Mutating a nanobody against an autoinducer 2-degrading protein

The target, an autoinducer 2-degrading protein from Hyphomicrobiales: MFVQFVTINVKPGFADQFEKAFRINFEGTRKEPGNLRFDVLRSQDEPNRYTIYEVFRDEDAFQAHKQSEHYAECVRLIDPIIVLPRPKQYFDAVMIDLAGTEN

The starting nanobody, numbered sequentially along the chain: EVQLVESGGGLVQTGGSLRLSCTASGSISSFFMIGWYRQVPGTQYELVAGIFGDGIIVYEDSVKGRFTISRDNAKNTLYLQMNSLKPEDTGMYYCAGIAEGATSLSWGQGTQVTVSS

Modelled complex:
């Protein structure tokens, strides 16, 4: 499994625009055969800070995600309204519950 | 689906001005976001300026204070007024937007802006 947390800081006043734009990536990513989890979280303490919890089958599945149209479109929309950098943390999967993500 | 057609590019000297226009075949007020992207040779596309559906405007830092984006909803036209042009502003400029509920941007064909020293 490939497991990543990404922190995204959105410029003040642009949270609604960020969420709308990021929905493109969210909806597209849910359709990827290699995506196991893709959660978009907003900090309660810092309302312009988002954390993306991502789980892919492997590194190849993650690279396919980064090559996707929905990824590219999302980046084009959010780049002007976010504060760089986007910190990333990588994890080994010890225990991941996927039962709640079944349709 | 919505056609976007740019005009107003050309050759101008450093310090000069140009005004770009983008005419849409449909209502531009229905876009979640519409704006101007540019591609400088050897680089990725970057948003120069954009207008969100609620009227909020965003500018790339390097053009703030020099460029002004505006729209005329009655004419379905987007404008970019470019003042104090620099050689670094040379590139292909694209009108692009995304309608509410769509999954990809619609792109115009581009208009060349060349700023000579």
């Amino acid at each position: 499994m490939f497991v990543q947390f990404v922190t995204i800081n959105v410029k003040p006043g642009f949270a609604d625009q960020f969420e709308k734009a990021f929905r493109i990536n969210f909806e597209g990513t849910r359709k990827e055969p290699g995506n196991l989890r893709f959660d978009v979280l907003r900090s309660q303490d810092e309302p312009n800070r988002y954390t993306i919890y991502e789980v892919f089958r492997d590194e190849d599945a993650f690279q396919a995600h980064k090559q996707s149209e929905h990824y590219a479109e999302c980046v084009r929309l959010i780049d002007p309204i976010i504060v760089l950098p986007r910190p990333k943390q990588y994890f080994d999967a010890v225990m991941i519950d996927l039962a709640g993500t079944e349709n | 689906e919505v056609q976007l057609v740019e005009s107003g590019g050309g050759l101008v000297q450093t310090g000069g001005s140009l005004r770009l226009s983008c005419t849409a075949s449909g209502s531009i007020s229905s876009f979640f976001m519409i704006g101007w992207y540019r591609q400088v040779p050897g680089t990725q596309y970057e948003l120069v300026a954009g207008i969100f559906g609620d009227g909020i405007i965003v500018y790339e830092d390097s053009v703030k204070g020099r460029f002004t984006i505006s729209r005329d909803n009655a004419k379905n036209t987007l404008y970019l007024q470019m003042n104090s042009l620099k050689p670094e502003d040379t590139g292909m400029y694209y009108c692009a937007g995304i309608a509410e509920g769509a999954t990809s941007l619609s792109w115009g064909q581009g208009t060349q802006v060349t700023v000579s020293s």

Every structure here is a computer model, and every effect on binding is predicted from those models, not measured.

1. We begin with Ile98→Phe and Leu105→Tyr, both in the nanobody's CDR3. Ile98 packs on target Leu77, while Leu105 lies against target Glu73 and Arg76 and hydrogen-bonds to Glu73 through its backbone. The candidate is predicted to bind worse than the starting design, which remains our template for further mutations. No reliable binding pose emerges. The larger rings may fit poorly, but we cannot separate their effects.

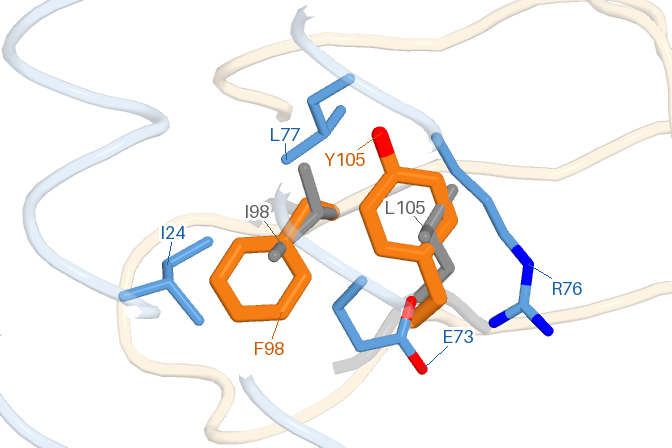
Ile98→Phe and Leu105→Tyr, overlaid on the template's pose near target Glu73, Arg76 and Leu77, with old side chains gray, new ones orange and target residues blue. Only one of the repeated predictions is pictured each time, with dashes for its possible hydrogen bonds; the text follows the consensus of the predictions, so the two can differ.

2. Next come Val58→Phe in CDR2 and Ile98→Met and Glu100→His in CDR3. Val58 rests on target Pro80 and Ile81, Ile98 on target Leu77, and Glu100 forms a salt bridge with target Lys20. Together, the mutations are predicted to destabilize the complex. The nanobody's placement is uncertain, perhaps because histidine cannot replace the negative charge or because phenylalanine needs too much room.

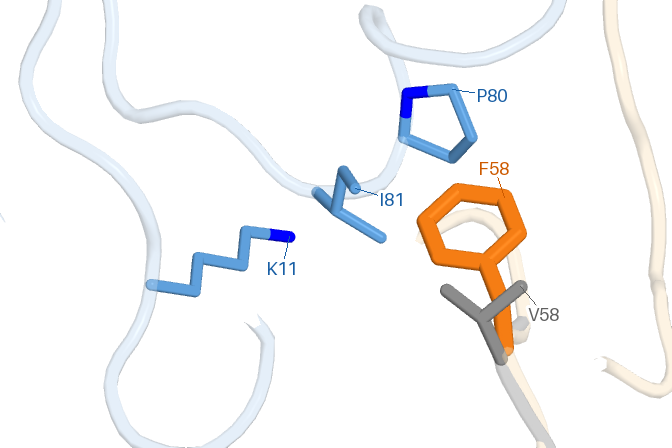
Val58→Phe, overlaid on the template's pose beside target Pro80 and Ile81.

3. This candidate pairs Ile57→Leu in CDR2 with Ser104→Asp in CDR3. Ile57 only grazes target Phe14, and Ser104 sits against target Glu73. Predicted binding is worse, with no dependable pose. Setting an aspartate beside a glutamate suggests charge repulsion.

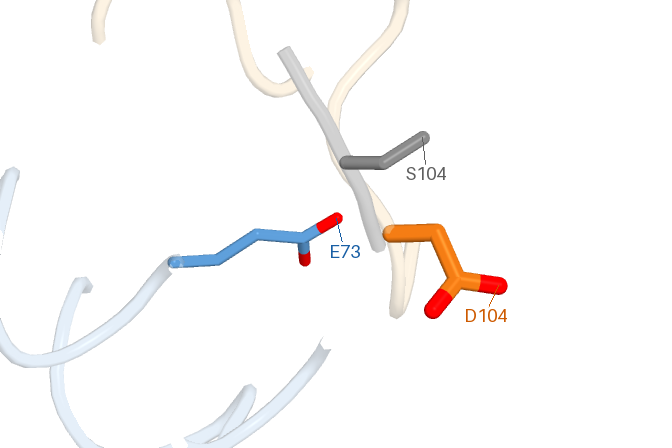
Ser104→Asp beside target Glu73.

4. Now take Ile56→Leu and Val58→Leu in CDR2, with Glu100→Gln. The old residues meet the target at Phe14, at Pro80 and Ile81, and at Lys20, respectively. These mutations are predicted to destabilize the complex, and the model cannot place the nanobody with confidence. Though conservative, they reshape the hydrophobic side chains and remove the charge a salt bridge needs. Either could matter.

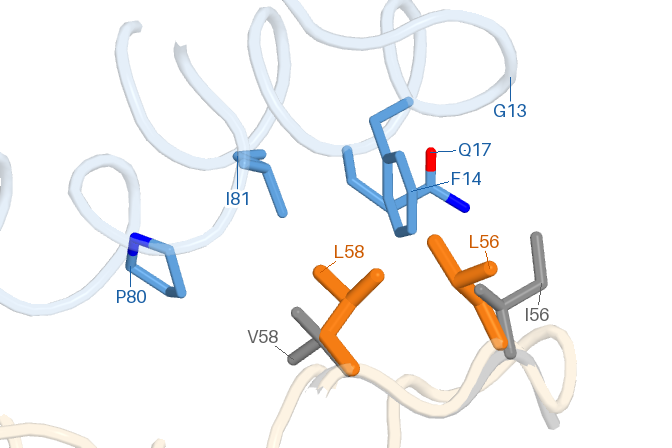
Ile56→Leu and Val58→Leu, overlaid on the template's pose near target Phe14, Pro80 and Ile81.

5. Here Ser104→Asp, at the contact with target Glu73, comes with Ile57→Lys, at the faint contact with target Phe14. The pair is predicted to bind worse, again without a trustworthy pose. Aspartate is shared with candidate 3, which strengthens the suspicion of repulsion without isolating it.

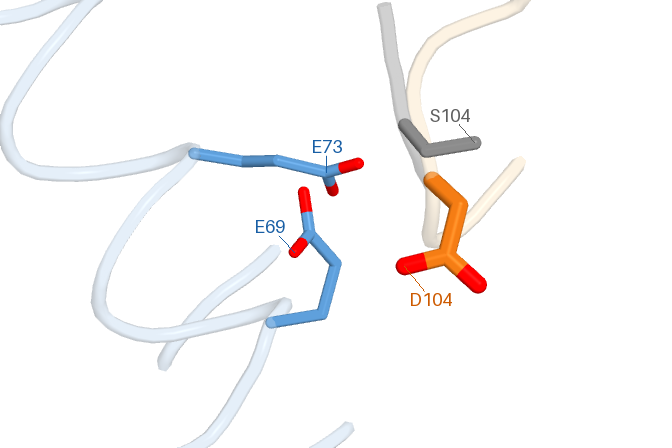
Ser104→Asp near target Glu69 and Glu73.

6. Ser104→Arg, on its own, replaces the same serine that lies against target Glu73. It is predicted to stabilize the complex, and this candidate becomes the template. Arg104 forms a salt bridge with target Glu69. A long, positive side chain apparently suits this acidic stretch of helix, which also fits the results with aspartate.

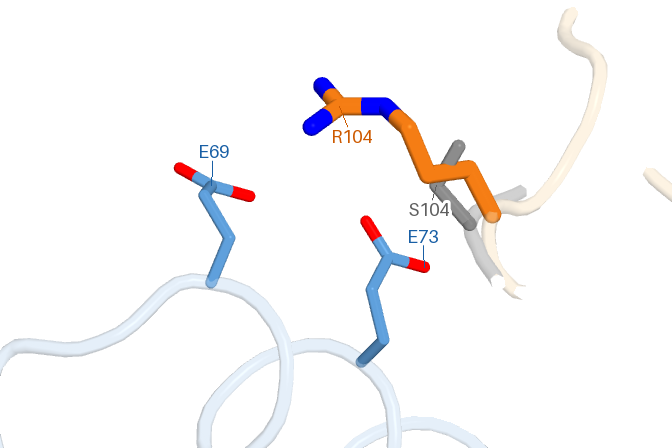
Ser104→Arg near target Glu69 and Glu73.

7. We now try Leu105→Tyr alone. In the current template, the leucine packs on target Arg76 and keeps its backbone hydrogen bond to target Glu73. The candidate is predicted to bind far worse, and its pose is unresolved. Tyrosine's hydroxyl may be hard to accommodate here, through either its added length or its need for a polar partner.

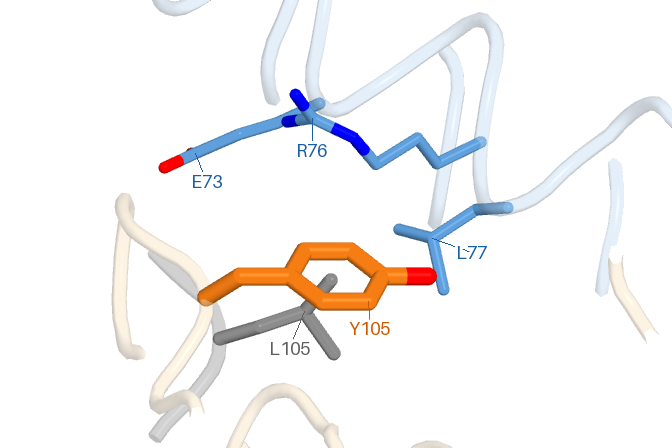
Leu105→Tyr beside target Glu73, Arg76 and Leu77.

8. In CDR1, Met33→Phe changes a residue that packs on target Leu77. The mutation is predicted to destabilize the complex. Phenylalanine still packs on that leucine, so the contacts do not explain the loss.

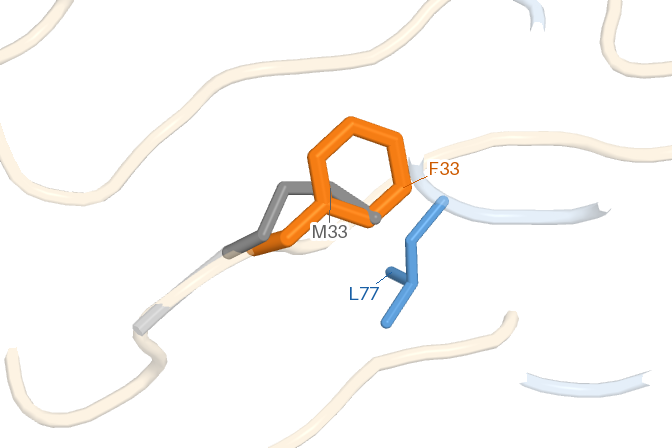
Met33→Phe beside target Leu77.

9. This candidate combines Ile56→Glu, Ile57→Arg and Glu100→Ser. Ile56 lies on target Phe14, Ile57 just brushes it, and Glu100 pairs with target Lys20. The prediction is for much worse binding, with no convincing pose. Losing the salt bridge and putting a carboxylate against an aromatic ring are both plausible costs.

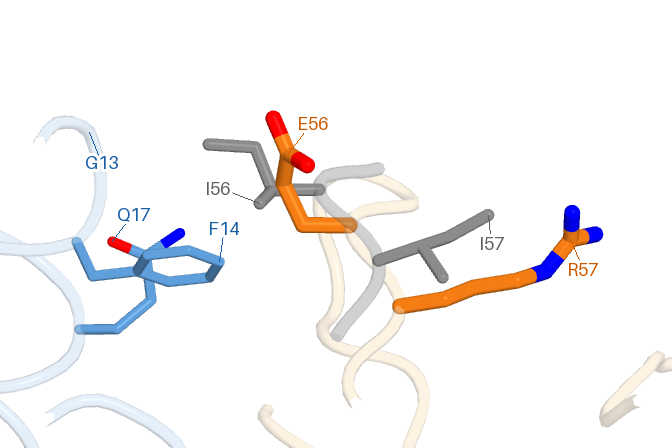
Ile56→Glu and Ile57→Arg near target Gly13, Phe14 and Gln17.

10. Leu105→Lys returns us to the leucine that packs on target Arg76 and bonds through its backbone to target Glu73. It is predicted to destabilize the complex severely, and no settled pose results. Although a glutamate is nearby, lysine would probably bring its positive charge up against the target's arginine.

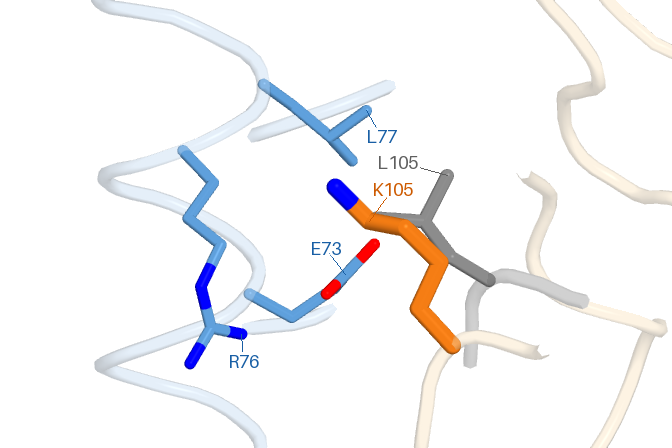
Leu105→Lys beside target Glu73, Arg76 and Leu77.

11. In CDR2, we make Asp54→Asn and Ile57→Leu. Asp54 hydrogen-bonds to target Gln17, while Ile57 skims target Phe14. This candidate is predicted to bind worse. Leu57 makes the same marginal contact, but Asn54 loses the hydrogen bond and hardly reaches the glutamine. That loss is the likelier cause, since a carboxylate accepts hydrogen bonds more strongly than an amide.

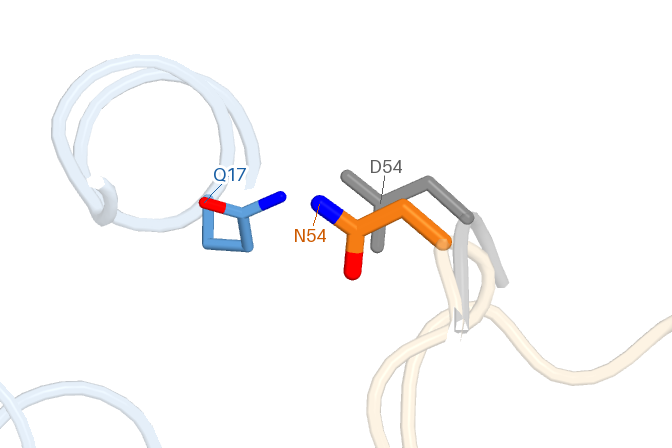
Asp54→Asn beside target Gln17.

12. Next are Met33→Phe, Ile57→Lys and Leu105→Phe. Met33 packs on target Leu77, Ile57 grazes target Phe14, and Leu105 contacts target Glu73 and Arg76. The combination is predicted to stabilize the complex, and all three mutations enter the template.

Phe105 keeps the backbone hydrogen bond and spreads across target Glu73, Arg76 and Leu77. Phe33 stays on Leu77, and Lys57 has no lasting target contact. Elsewhere, the nanobody's Phe32 also reaches Leu77, while its framework Tyr37 loses a hydrogen bond to the Arg76 backbone. Since Phe33 alone was unfavorable, broader packing by a ring without tyrosine's hydroxyl is a tempting explanation, but Phe105 is never tested alone.

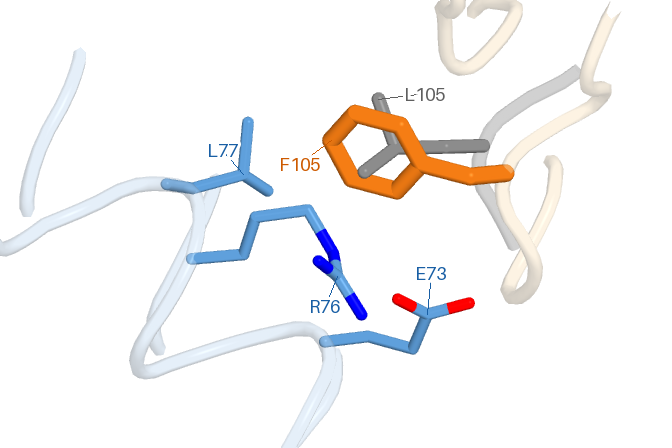
Leu105→Phe beside target Glu73, Arg76 and Leu77.

13. Now consider Val58→Glu with Ile98→Phe. In this template, Val58 packs on target Phe14 and Pro80, and Ile98 on target Leu77. The candidate is predicted to bind far worse and lacks a reliable pose. Glutamate would put a charge on a nonpolar patch, and phenylalanine may crowd the space around Leu77.

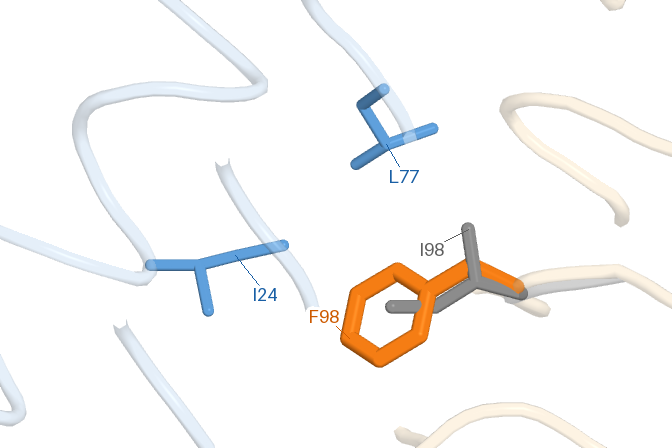
Ile98→Phe, overlaid on the template's pose near target Ile24 and Leu77.

14. Phe32→Tyr in CDR1 and Phe52→Tyr in CDR2 each add a hydroxyl. Phe32 contacts target Gln17, Lys20, Ala21 and Leu77, while Phe52 contacts target Gln17 and Ile81. The pair is predicted to destabilize the complex greatly, leaving the pose in doubt. At least one ring probably sits too snugly to take a polar group.

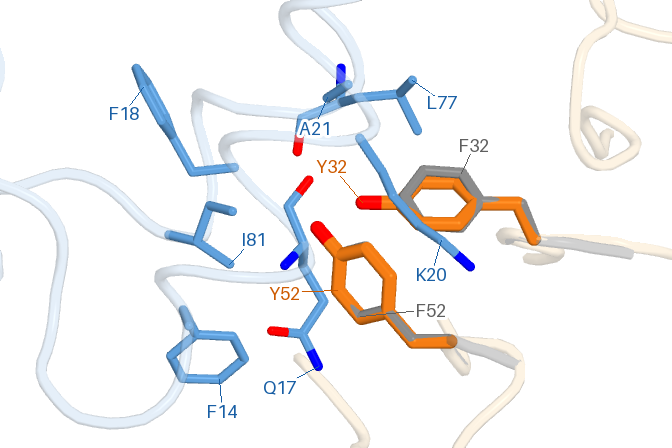
Phe32→Tyr and Phe52→Tyr, overlaid on the template's pose near target Gln17, Lys20, Ala21, Leu77 and Ile81.

15. Ser30→Asn alters a CDR1 residue with no persistent target contact. Predicted binding is essentially unchanged, and we keep the template. Asparagine makes no steady contact either, which probably explains the indifference.

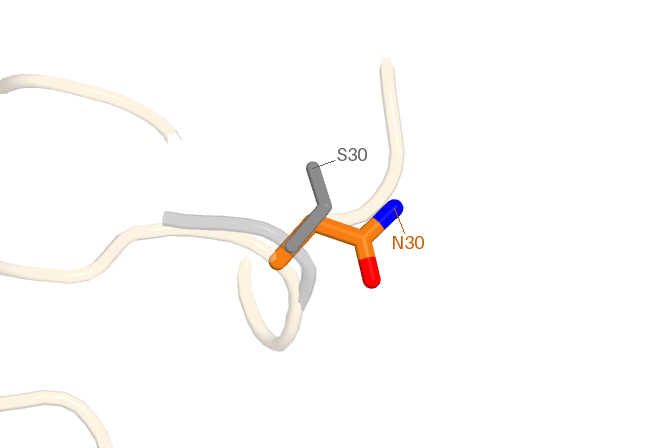
Ser30→Asn, with no target residue close enough to draw.

16. Here we make Ile56→Lys and, in CDR3, Ala99→Leu. Ile56 packs on target Phe14, whereas Ala99 makes no regular contact with the target. This candidate is predicted to bind better and takes over as the template. Lys56 still packs on Phe14, presumably through its hydrocarbon stem, and Leu99 gains no steady contact. The contacts do not explain the improvement, and neither mutation can claim it alone.

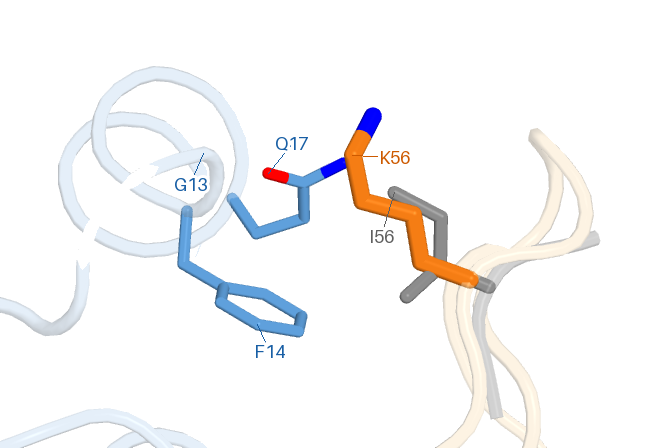
Ile56→Lys near target Gly13, Phe14 and Gln17.

17. This candidate carries Phe32→Met, Val58→Ala and Phe105→Ile. Phe32 spans target Gln17, Lys20, Ala21 and Leu77, and Val58 covers target Phe14 and Pro80. Phe105 packs on target Glu73, Arg76 and Leu77, with its backbone bonded to Glu73. The mutations are predicted to destabilize the complex sharply.

Met32 retains only Lys20 and Ala58 only Pro80, while Ile105 keeps the same partners. The nanobody's Tyr37 regains its hydrogen bond to the Arg76 backbone, and its Lys56 gains one to the backbone of target Gly13, but its Lys64 approaches the like-charged target Lys11. Lost packing, perhaps compounded by that repulsion, seems to outweigh the added hydrogen bonds.

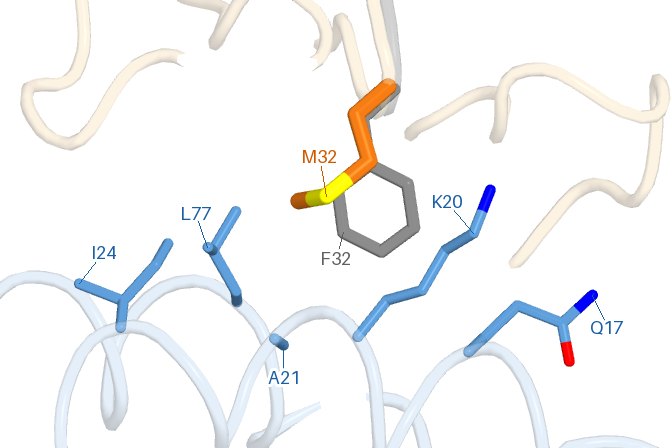
Phe32→Met near target Gln17, Lys20, Ala21 and Leu77.

The best design overall is candidate 16, carrying Met33→Phe, Ile56→Lys, Ile57→Lys, Ala99→Leu, Ser104→Arg and Leu105→Phe. Its interface is confidently modelled, and it is predicted to bind far better than the starting nanobody.

Its sequence: EVQLVESGGGLVQTGGSLRLSCTASGSISSFFFIGWYRQVPGTQYELVAGIFGDGKKVYEDSVKGRFTISRDNAKNTLYLQMNSLKPEDTGMYYCAGILEGATRFSWGQGTQVTVSS

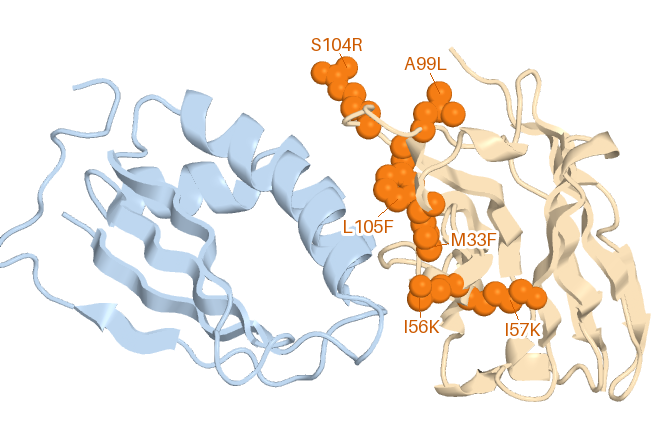
The final complex, with the target pale blue, the nanobody pale orange and side chains that differ from the start as orange spheres.

So what does this target want? The predictions favor close nonpolar packing around its Leu77, supplied by the nanobody's Phe32, Phe33, Ile98 and Phe105, although Phe33 is favored only in combination. The target's loop residues Phe14, Pro80 and Ile81 form another patch, covered by the nanobody's Phe52, a compact Val58, Lys56 and framework Leu47. Framework Tyr37 and Trp107 pack on target Arg76.

For polar contacts, the predictions favor arginine at nanobody position 104, facing target Glu69, the clearest gain from a single mutation. They also support keeping Glu100 for target Lys20, Asp54 for target Gln17, and the backbone hydrogen bond from position 105 to target Glu73.

The predictions argue most directly against tyrosine or lysine at nanobody position 105. On the weaker evidence of combined mutations, they also disfavor acidic residues at 56, 58 or 104, replacing Ile98 or Val58, shrinking Phe32, and adding hydroxyls to the rings at 32 and 52.